# Fitting an antibody to a Bacillus general stress protein

How does an antibody grip a surface where greasy patches sit right beside charges of both signs? This site on a Bacillus general stress protein posed that problem, with valine, leucine and methionine scattered among glutamates, lysines and arginines across strands and a neighboring helix. A script tried replacements in an antibody Fv, each time working from the best design so far, the parent sequence. All structures and binding outcomes here were predicted by computer, and none was measured.

Target: MNRAESIKIGEKSMTLKNLIELYRLCRSAQHQLYICTKKTMCKIKDLLELEMFRMSNREKECLIVIEGKEAETLIRKAKSIVYQTNVQ

Starting Fv: VH: EVQLQQSGPGLVKPSQTLSLTCAISGDSVDGLIIGRNWIRQSPSRGLEWLGRTYYFKRWYNDYAVSVKSRITINPDTSKNQFSLQLNSVTPEDTAVYYCARMAQSLGETYSGGALDVWGQGTMVTVSS VL: QAVVTQPASVSGSPGQSITISCTGTSSNIGAYDYVSWYQQHPGKAPKLIIYEVSKRPSGISYRFSGSKSGNTASLTISGLQAEDEANYYCSSYASGISFGGGTKVTVL

The two are predicted to dock like this:
Amino acid sequence: MNRAESIKIGEKSMTLKNLIELYRLCRSAQHQLYICTKKTMCKIKDLLELEMFRMSNREKECLIVIEGKEAETLIRKAKSIVYQTNVQ
Amino acid sequence: EVQLQQSGPGLVKPSQTLSLTCAISGDSVDGLIIGRNWIRQSPSRGLEWLGRTYYFKRWYNDYAVSVKSRITINPDTSKNQFSLQLNSVTPEDTAVYYCARMAQSLGETYSGGALDVWGQGTMVTVSS
Amino acid sequence: QAVVTQPASVSGSPGQSITISCTGTSSNIGAYDYVSWYQQHPGKAPKLIIYEVSKRPSGISYRFSGSKSGNTASLTISGLQAEDEANYYCSSYASGISFGGGTKVTVL
């Protein structure tokens, strides 16, 4: 019953703060985070891989993917993180 | 511009399999986490979501509980299409069937399961 | 026993505003902003007009607006026009989609 859910994010939303919050959200919920561009699908296993993606990425937009049983719930929270909307 | 074009027979006999196809233009059926959905509509049941398929590393399927035992939704990447098979049909399966796209985002936000592109609809009658 | 409920019909005169309700529960509409609205003219496929409670896709008139309070979402059509005569459906999303029963809008 795993699902995958995604949001598309632009360059303004790809801040280090946002990416760390996304990673911690997924880790605490035992869900897998991926960051997908036209060229790569990067499975984010730890903060080192996140930083390596951030430093090497030149794409103006990417797809954030969360995979797991509660992916729909987590993608809603991820949207709040990257678009600075309130989650109730 | 993404467009969905449906095809398939409009008459199916009870106990047989209903089969419909949705051809996609302007988009790829294996686009990452773009839902490929089937919905039906009848006077007695209104709009009813049947299920979806989508691609991420592998194909995922989610089916409505009401049809889960009888439904299969299959992608065909070579033809850029996806199909509906509904087994063991009865007259209660008589409806207009639609395919629809569930985009992963509309603009800069998550679309929340919105069906932003629909096929033209196919009337399917289940009758002897 | 639809998960979300709508009135069967609503009518108004040209130029007026009408509102269509979509009532769910604290576990769907009350908890989440995953409400969409669709317009359907006779013989046509549904067309997405509102998503995430209040957002309009590109090309949808500003006369269509959406809101939510508690467990009830609302679609408002301002400046009612003849072409607005159609059926309107709300939906809520979780792992699947639940549609309301639809509301027929009549322009008098």

Antibody residues carry HC (heavy chain) or LC (light chain), and unprefixed residues belong to the target. Numbering is sequential along each chain.

## Trial 1: HC Y60S, LC E52R and LC Y93F

HC Tyr60 hydrogen-bonded to target Glu67, LC Glu52 formed a salt bridge with Lys79, and LC Tyr93 hydrogen-bonded to Glu5. The variant was dropped, with far worse predicted binding. No reliable pose emerged. Losing these polar links and putting arginine near Lys79 could each have hurt.

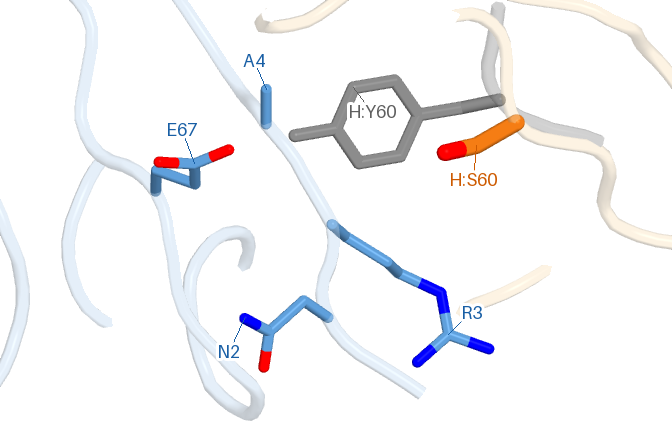
HC Y60S laid onto the parent pose near target Asn2, Arg3, Ala4 and Glu67, with the old side chain gray, the new one orange and target residues blue. Each close-up shows one of several predicted models, with close polar atoms joined by dashes; a bond that most other predictions lack is treated as absent in the text.

## Trial 2: HC F56M, HC Y110E and LC Y34S

HC Phe56 covered target Ala4, Tyr34, Met41 and Val65. HC Tyr110 touched Glu5, Ile7 and Ile75, and LC Tyr34 rested against Arg76. In the model, this looked like a far worse binder than the parent sequence. Its placement was uncertain, perhaps because so much aromatic surface went at once.

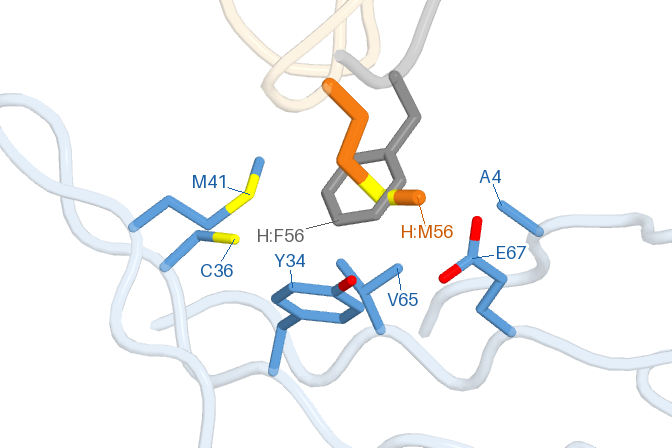
HC F56M with target Ala4, Tyr34, Met41 and Val65.

## Trial 3: HC K57R

In CDR-H2, HC Lys57 paired with Glu67, hydrogen-bonded to target Tyr34 and lay against Met41. For predicted binding, the replacement was beneficial, and it entered the parent sequence. Arginine kept the same partners, so the contacts alone did not explain the gain. Its broad, flat guanidinium group may have engaged them better.

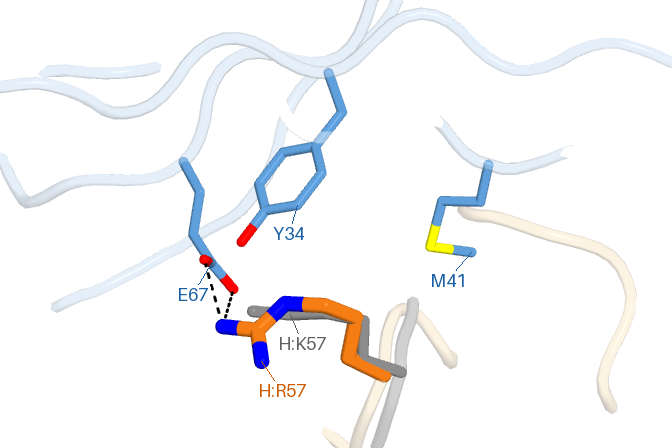
HC K57R with target Tyr34, Met41 and Glu67.

## Trial 4: HC L32G and LC Y93A

HC Leu32 nestled against Cys36, Met41 and Leu63, while LC Tyr93 hydrogen-bonded to Glu5. This variant was predicted to bind far worse. It could not be placed reliably, and either truncation might have left a gap.

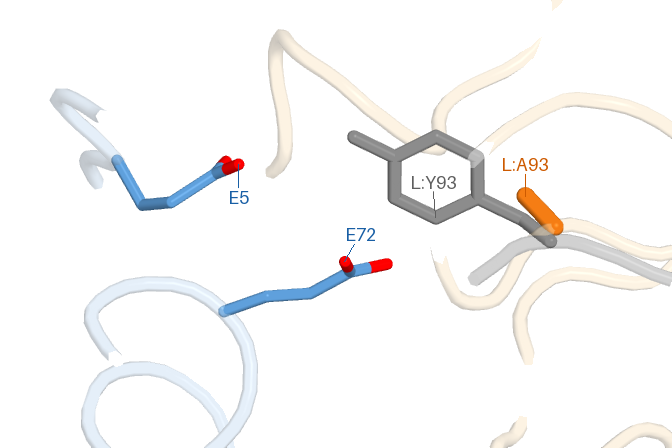
LC Y93A with target Glu5 and Glu72.

## Trial 5: LC Y32K

LC Tyr32, in CDR-L1, leaned on Arg76 in the target helix. Predicted binding held steady, and the parent sequence stayed. The lysine sat near the similarly charged Arg76, a cost possibly offset by new hydrogen bonds from HC Gln104 to Ser6 and from the LC Ala94 backbone to Arg3.

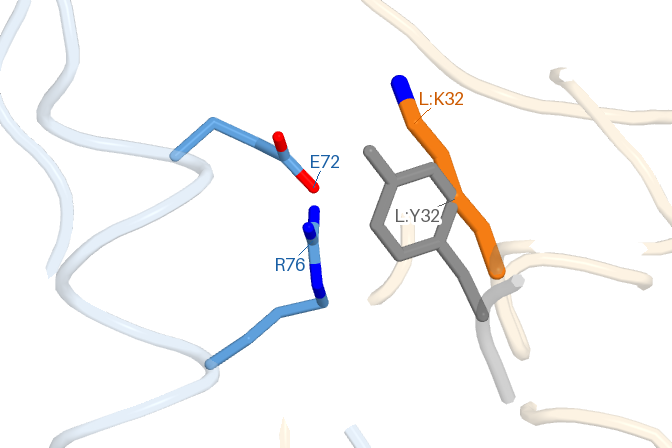
LC Y32K with target Glu72 and Arg76.

## Trial 6: HC E108I and HC Y110L

In CDR-H3, HC Glu108 hydrogen-bonded to Gly10 and Tyr83, while HC Tyr110 contacted Glu5, Ile7 and Ile75. The prediction showed no real gain or loss, so neither replacement was kept. The isoleucine made a backbone hydrogen bond to Lys8, and the leucine found no lasting partner. The old contacts were apparently dispensable or compensated for.

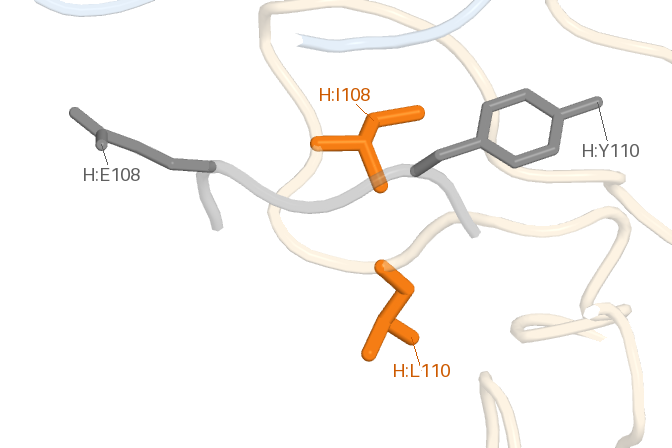
HC E108I and HC Y110L, with the old binder laid onto the new pose.

## Trial 7: HC L106F and LC Y32K

HC Leu106, in CDR-H3, had no consistent target contact, and LC Tyr32 still leaned on Arg76. The modelled variant looked like a better binder and became the parent sequence. The phenylalanine settled against Thr37, Lys38, Cys62 and Leu63, and the lysine formed a salt bridge with Glu72. Since LC Y32K alone had been neutral, the ring probably drove the gain, perhaps with the lysine's help.

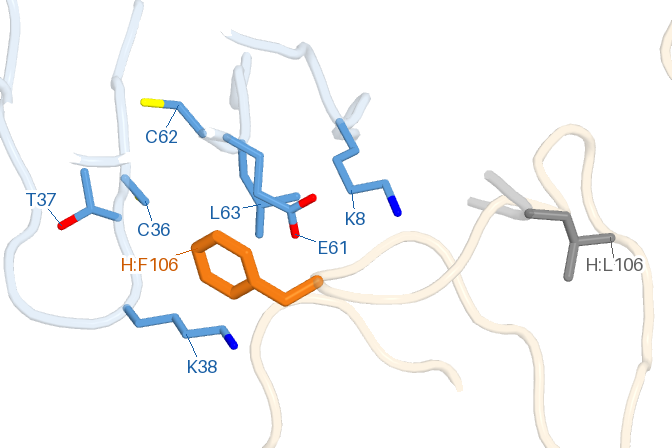
HC L106F near target Thr37, Lys38, Cys62 and Leu63, with the old binder laid onto the new pose.

## Trial 8: HC S105G, HC G107N and HC S111N

These CDR-H3 residues only grazed the target: HC Ser105 at Lys8 and Leu63, HC Gly107 at Lys8 and Glu61, and HC Ser111 at Lys79. As far as computed binding went, the set was beneficial, and all three were carried forward.

The new residues made little contact themselves. Elsewhere, hydrogen bonds appeared from the HC Phe106 backbone to Lys8, LC Tyr34 to Glu72 and LC Tyr93 to Arg3, while one from HC Gln104 to Ser6 disappeared. A reshaped loop may have seated both chains better.

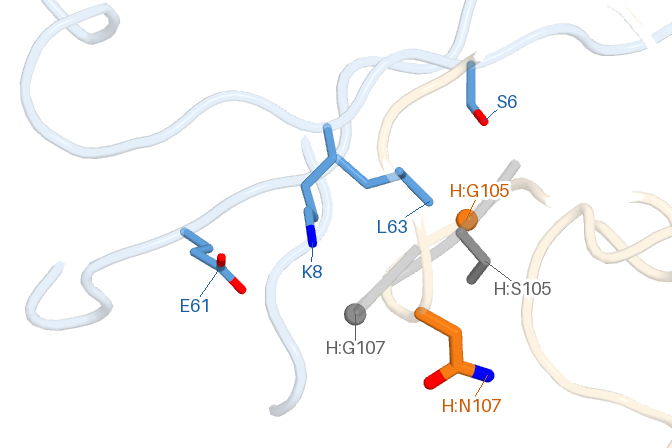
HC S105G and HC G107N with target Ser6, Lys8, Glu61 and Leu63.

## Trial 9: HC R57L and LC A94D

HC Arg57 bonded to target Glu67 and Tyr34, and the LC Ala94 backbone to Arg3. The variant was expected to bind worse. Leucine still touched target Tyr34 and Met41, but those polar links were gone, and the aspartate merely brushed Arg3. Either loss could have been responsible.

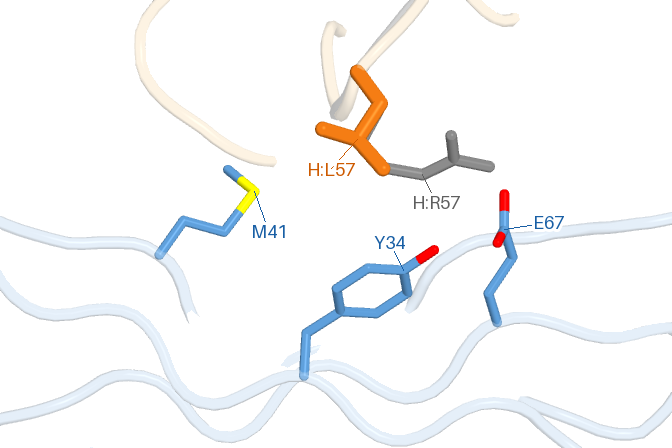
HC R57L with target Tyr34, Met41 and Glu67.

## Trial 10: HC Y54L, HC T109Q and LC Y93A

HC Tyr54 hydrogen-bonded to the Ala4 backbone, HC Thr109 skimmed Lys8, and LC Tyr93 bonded to Arg3 and Glu5. Predicted binding deteriorated sharply. The glutamine remained peripheral, while both tyrosines' bonds vanished along with light-chain bonds to Glu72. The hold on the target's first strand had probably loosened.

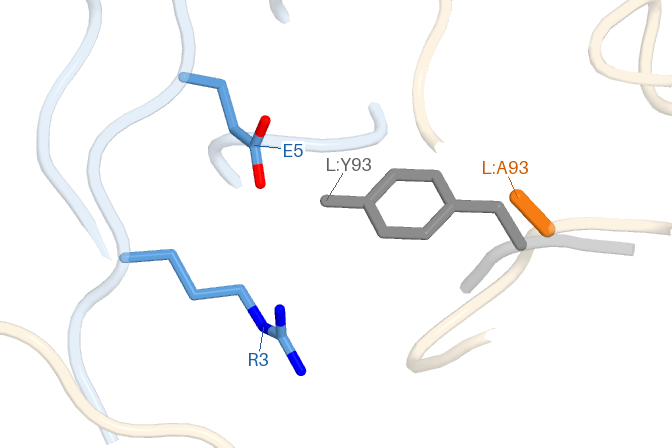
LC Y93A with target Arg3 and Glu5.

## Trial 11: HC F56W and HC F106I

HC Phe56 covered the patch around Val65, and HC Phe106 the one around Leu63. This variant was discarded, with much poorer predicted binding. Tryptophan kept the old contacts and added a hydrogen bond to Glu67, whereas isoleucine only grazed Lys8 and Glu61. That pointed toward HC F106I, though a cost from the bulkier tryptophan remained possible.

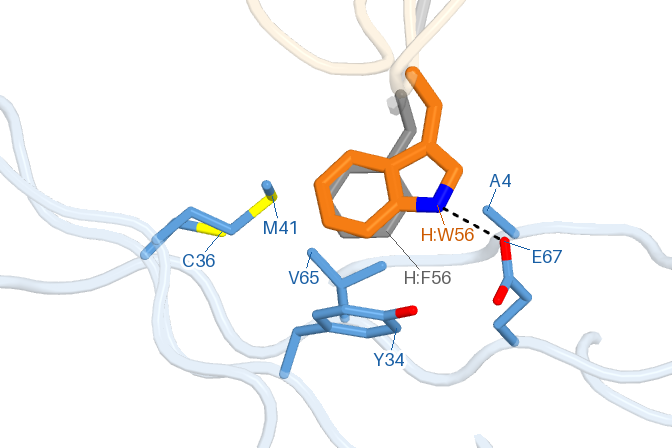
HC F56W with target Tyr34, Met41, Val65 and Glu67.

## Trial 12: LC Y34W

LC Tyr34, in CDR-L1, hydrogen-bonded to Glu72 and lay against Arg76. The modelled variant looked like a worse binder than the parent sequence. Tryptophan reached Ile75 as well but lost the Glu72 bond, and the light chain traded bonds to Arg3 for others along the helix. Extra surface seemingly could not replace the hydroxyl.

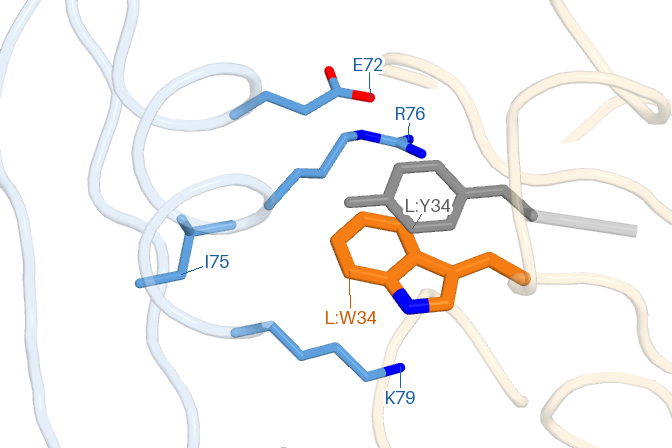
LC Y34W with target Glu72, Ile75, Arg76 and Lys79.

## Trial 13: HC Y54F, HC R58K and HC F106Y

HC Tyr54 bonded to the Ala4 backbone, HC Arg58 lightly contacted Asn2 and Glu67, and HC Phe106 occupied the Leu63 patch. For predicted binding, the combination was strongly detrimental. HC Phe54 touched Ala4 without the hydrogen bond, and neither other new residue held a contact. Removing one hydroxyl or adding another could have spoiled the fit.

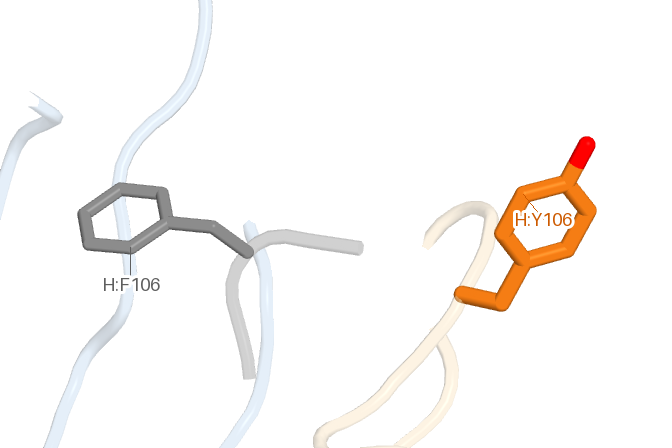
HC F106Y, with the old binder laid onto the new pose.

## Trial 14: HC F106L, HC Y110D and LC A31G

HC Phe106 sat on its patch, HC Tyr110 covered Ser6, Ile7 and Ile75, and LC Ala31 just reached Arg76. The variant was computed to bind far worse. Glycine gained a backbone bond to Arg76, but leucine disengaged and aspartate made only glancing contact. Lost nonpolar packing was a likely cause.

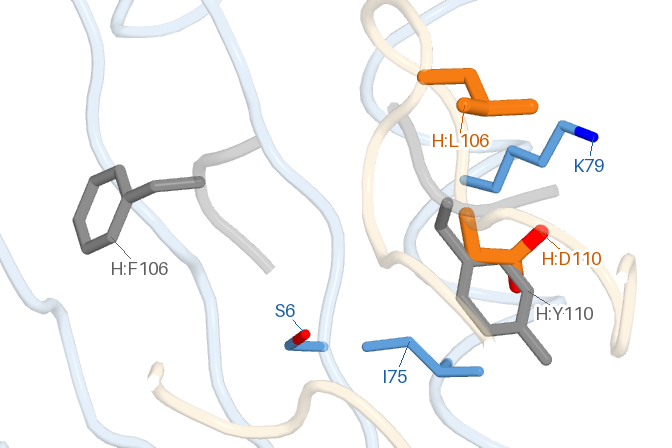
HC F106L and HC Y110D near target Ser6, Ile75 and Lys79, with the old binder laid onto the new pose.

## Trial 15: HC F56L and HC R57Y

HC Phe56 and HC Arg57 shared target Tyr34 and Met41, with the arginine also pairing with Glu67. Modelled binding fell steeply, and no dependable pose was found. Giving up the phenyl ring and the charge together may have unseated CDR-H2.

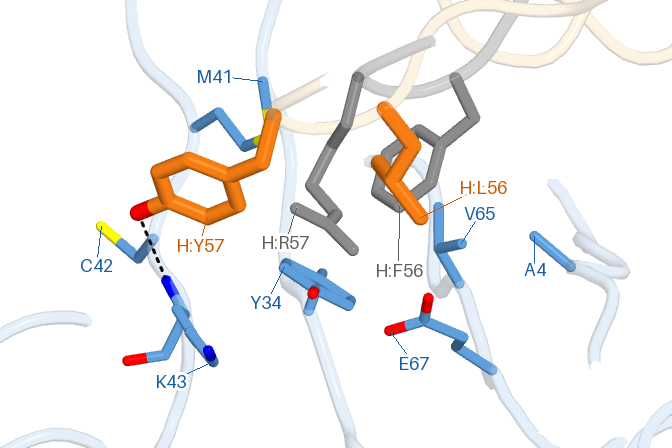
HC F56L and HC R57Y with target Tyr34, Met41, Val65 and Glu67.

## Trial 16: LC Y34F

This replacement removed only the hydroxyl of LC Tyr34, which contacted Glu72 and Arg76. It was dropped, with worse predicted binding. The ring stayed against Arg76 but left Glu72, and HC Phe106 lost its backbone bond to Lys8. As with tryptophan, the missing Glu72 hydrogen bond seemed to matter.

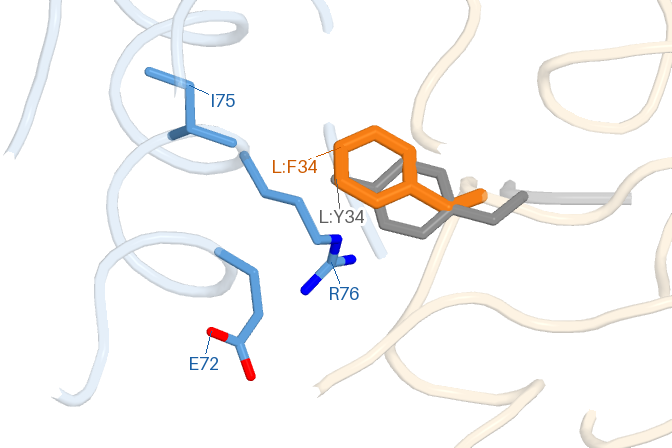
LC Y34F with target Glu72, Ile75 and Arg76.

## Trial 17: HC F106L

HC Phe106 touched Thr37, Lys38, Cys62 and Leu63, with its backbone bonded to Lys8. In the prediction, the variant looked like a far worse binder. Leucine kept all those partners, although LC Tyr34 lost its Glu72 bond. The contacts hardly explained so large a drop, but a flat ring may have filled the patch better.

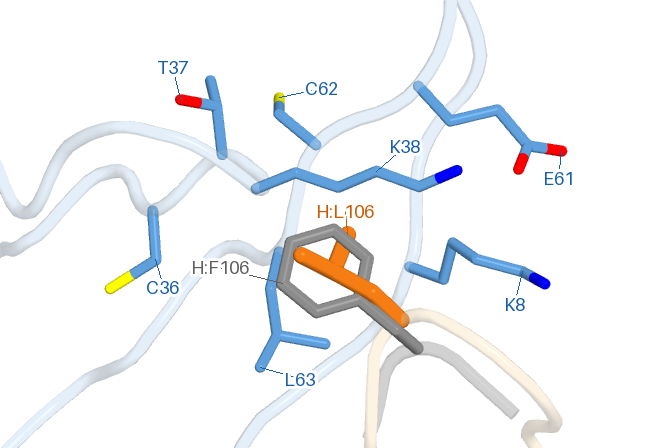
HC F106L with target Lys8, Thr37, Lys38, Cys62 and Leu63.

## Trial 18: HC R57E, HC F106L and HC Y110L

HC Arg57 paired with Glu67, HC Phe106 covered the Leu63 patch, and HC Tyr110 lay over Ser6, Ile7 and Ile75. The set was highly detrimental to predicted binding and left the pose unresolved. HC F106L had already been costly alone, and glutamate near Glu67 probably added repulsion.

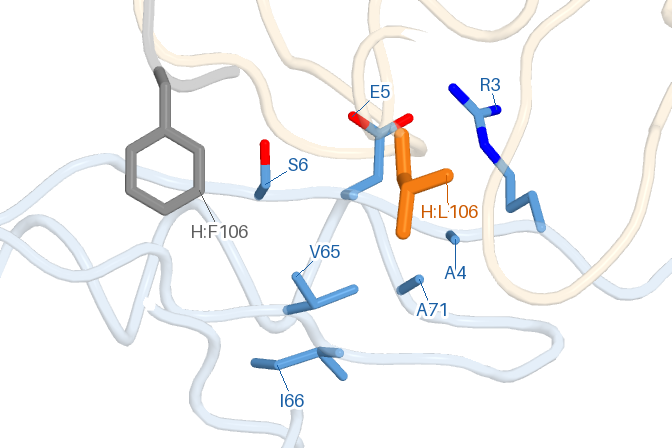
HC F106L laid onto the parent pose, with target Arg3, Ala4, Glu5, Ser6 and Val65.

## What this target wants from a binder

The best design came from trial 8 and was predicted to bind far better than the start. It carried HC K57R, S105G, L106F, G107N and S111N, plus LC Y32K.

Final Fv: VH: EVQLQQSGPGLVKPSQTLSLTCAISGDSVDGLIIGRNWIRQSPSRGLEWLGRTYYFRRWYNDYAVSVKSRITINPDTSKNQFSLQLNSVTPEDTAVYYCARMAQGFNETYNGGALDVWGQGTMVTVSS VL: QAVVTQPASVSGSPGQSITISCTGTSSNIGAKDYVSWYQQHPGKAPKLIIYEVSKRPSGISYRFSGSKSGNTASLTISGLQAEDEANYYCSSYASGISFGGGTKVTVL

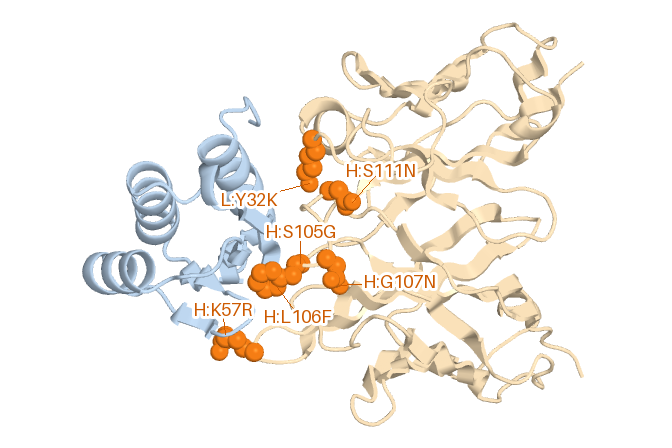
The final complex, with the target pale blue, the binder pale orange and side chains that differ from the start as orange spheres.

The predictions most clearly favored three side chains, each tested by a single replacement: phenylalanine at HC 106 against the Leu63 patch, arginine at HC 57 beside Glu67, and tyrosine at LC 34 hydrogen-bonding to Glu72.

They also favored keeping HC Phe56 on the nonpolar patch around Val65, and HC Tyr54, HC Tyr60 and LC Tyr93 as hydrogen-bonding aromatics along the first strand, although these were only changed in combinations. LC Lys32 and LC Glu52 complemented charges on the helix, with less certain value. HC 110 tolerated leucine in one early combination.

The predictions argued against shrinking the ring at HC 106 or losing the hydroxyl at LC 34 and, more tentatively, against acids at HC 57 or HC 110. Overall, they favored closely fitted aromatic rings with well-placed polar partners, where even a conservative replacement could be costly.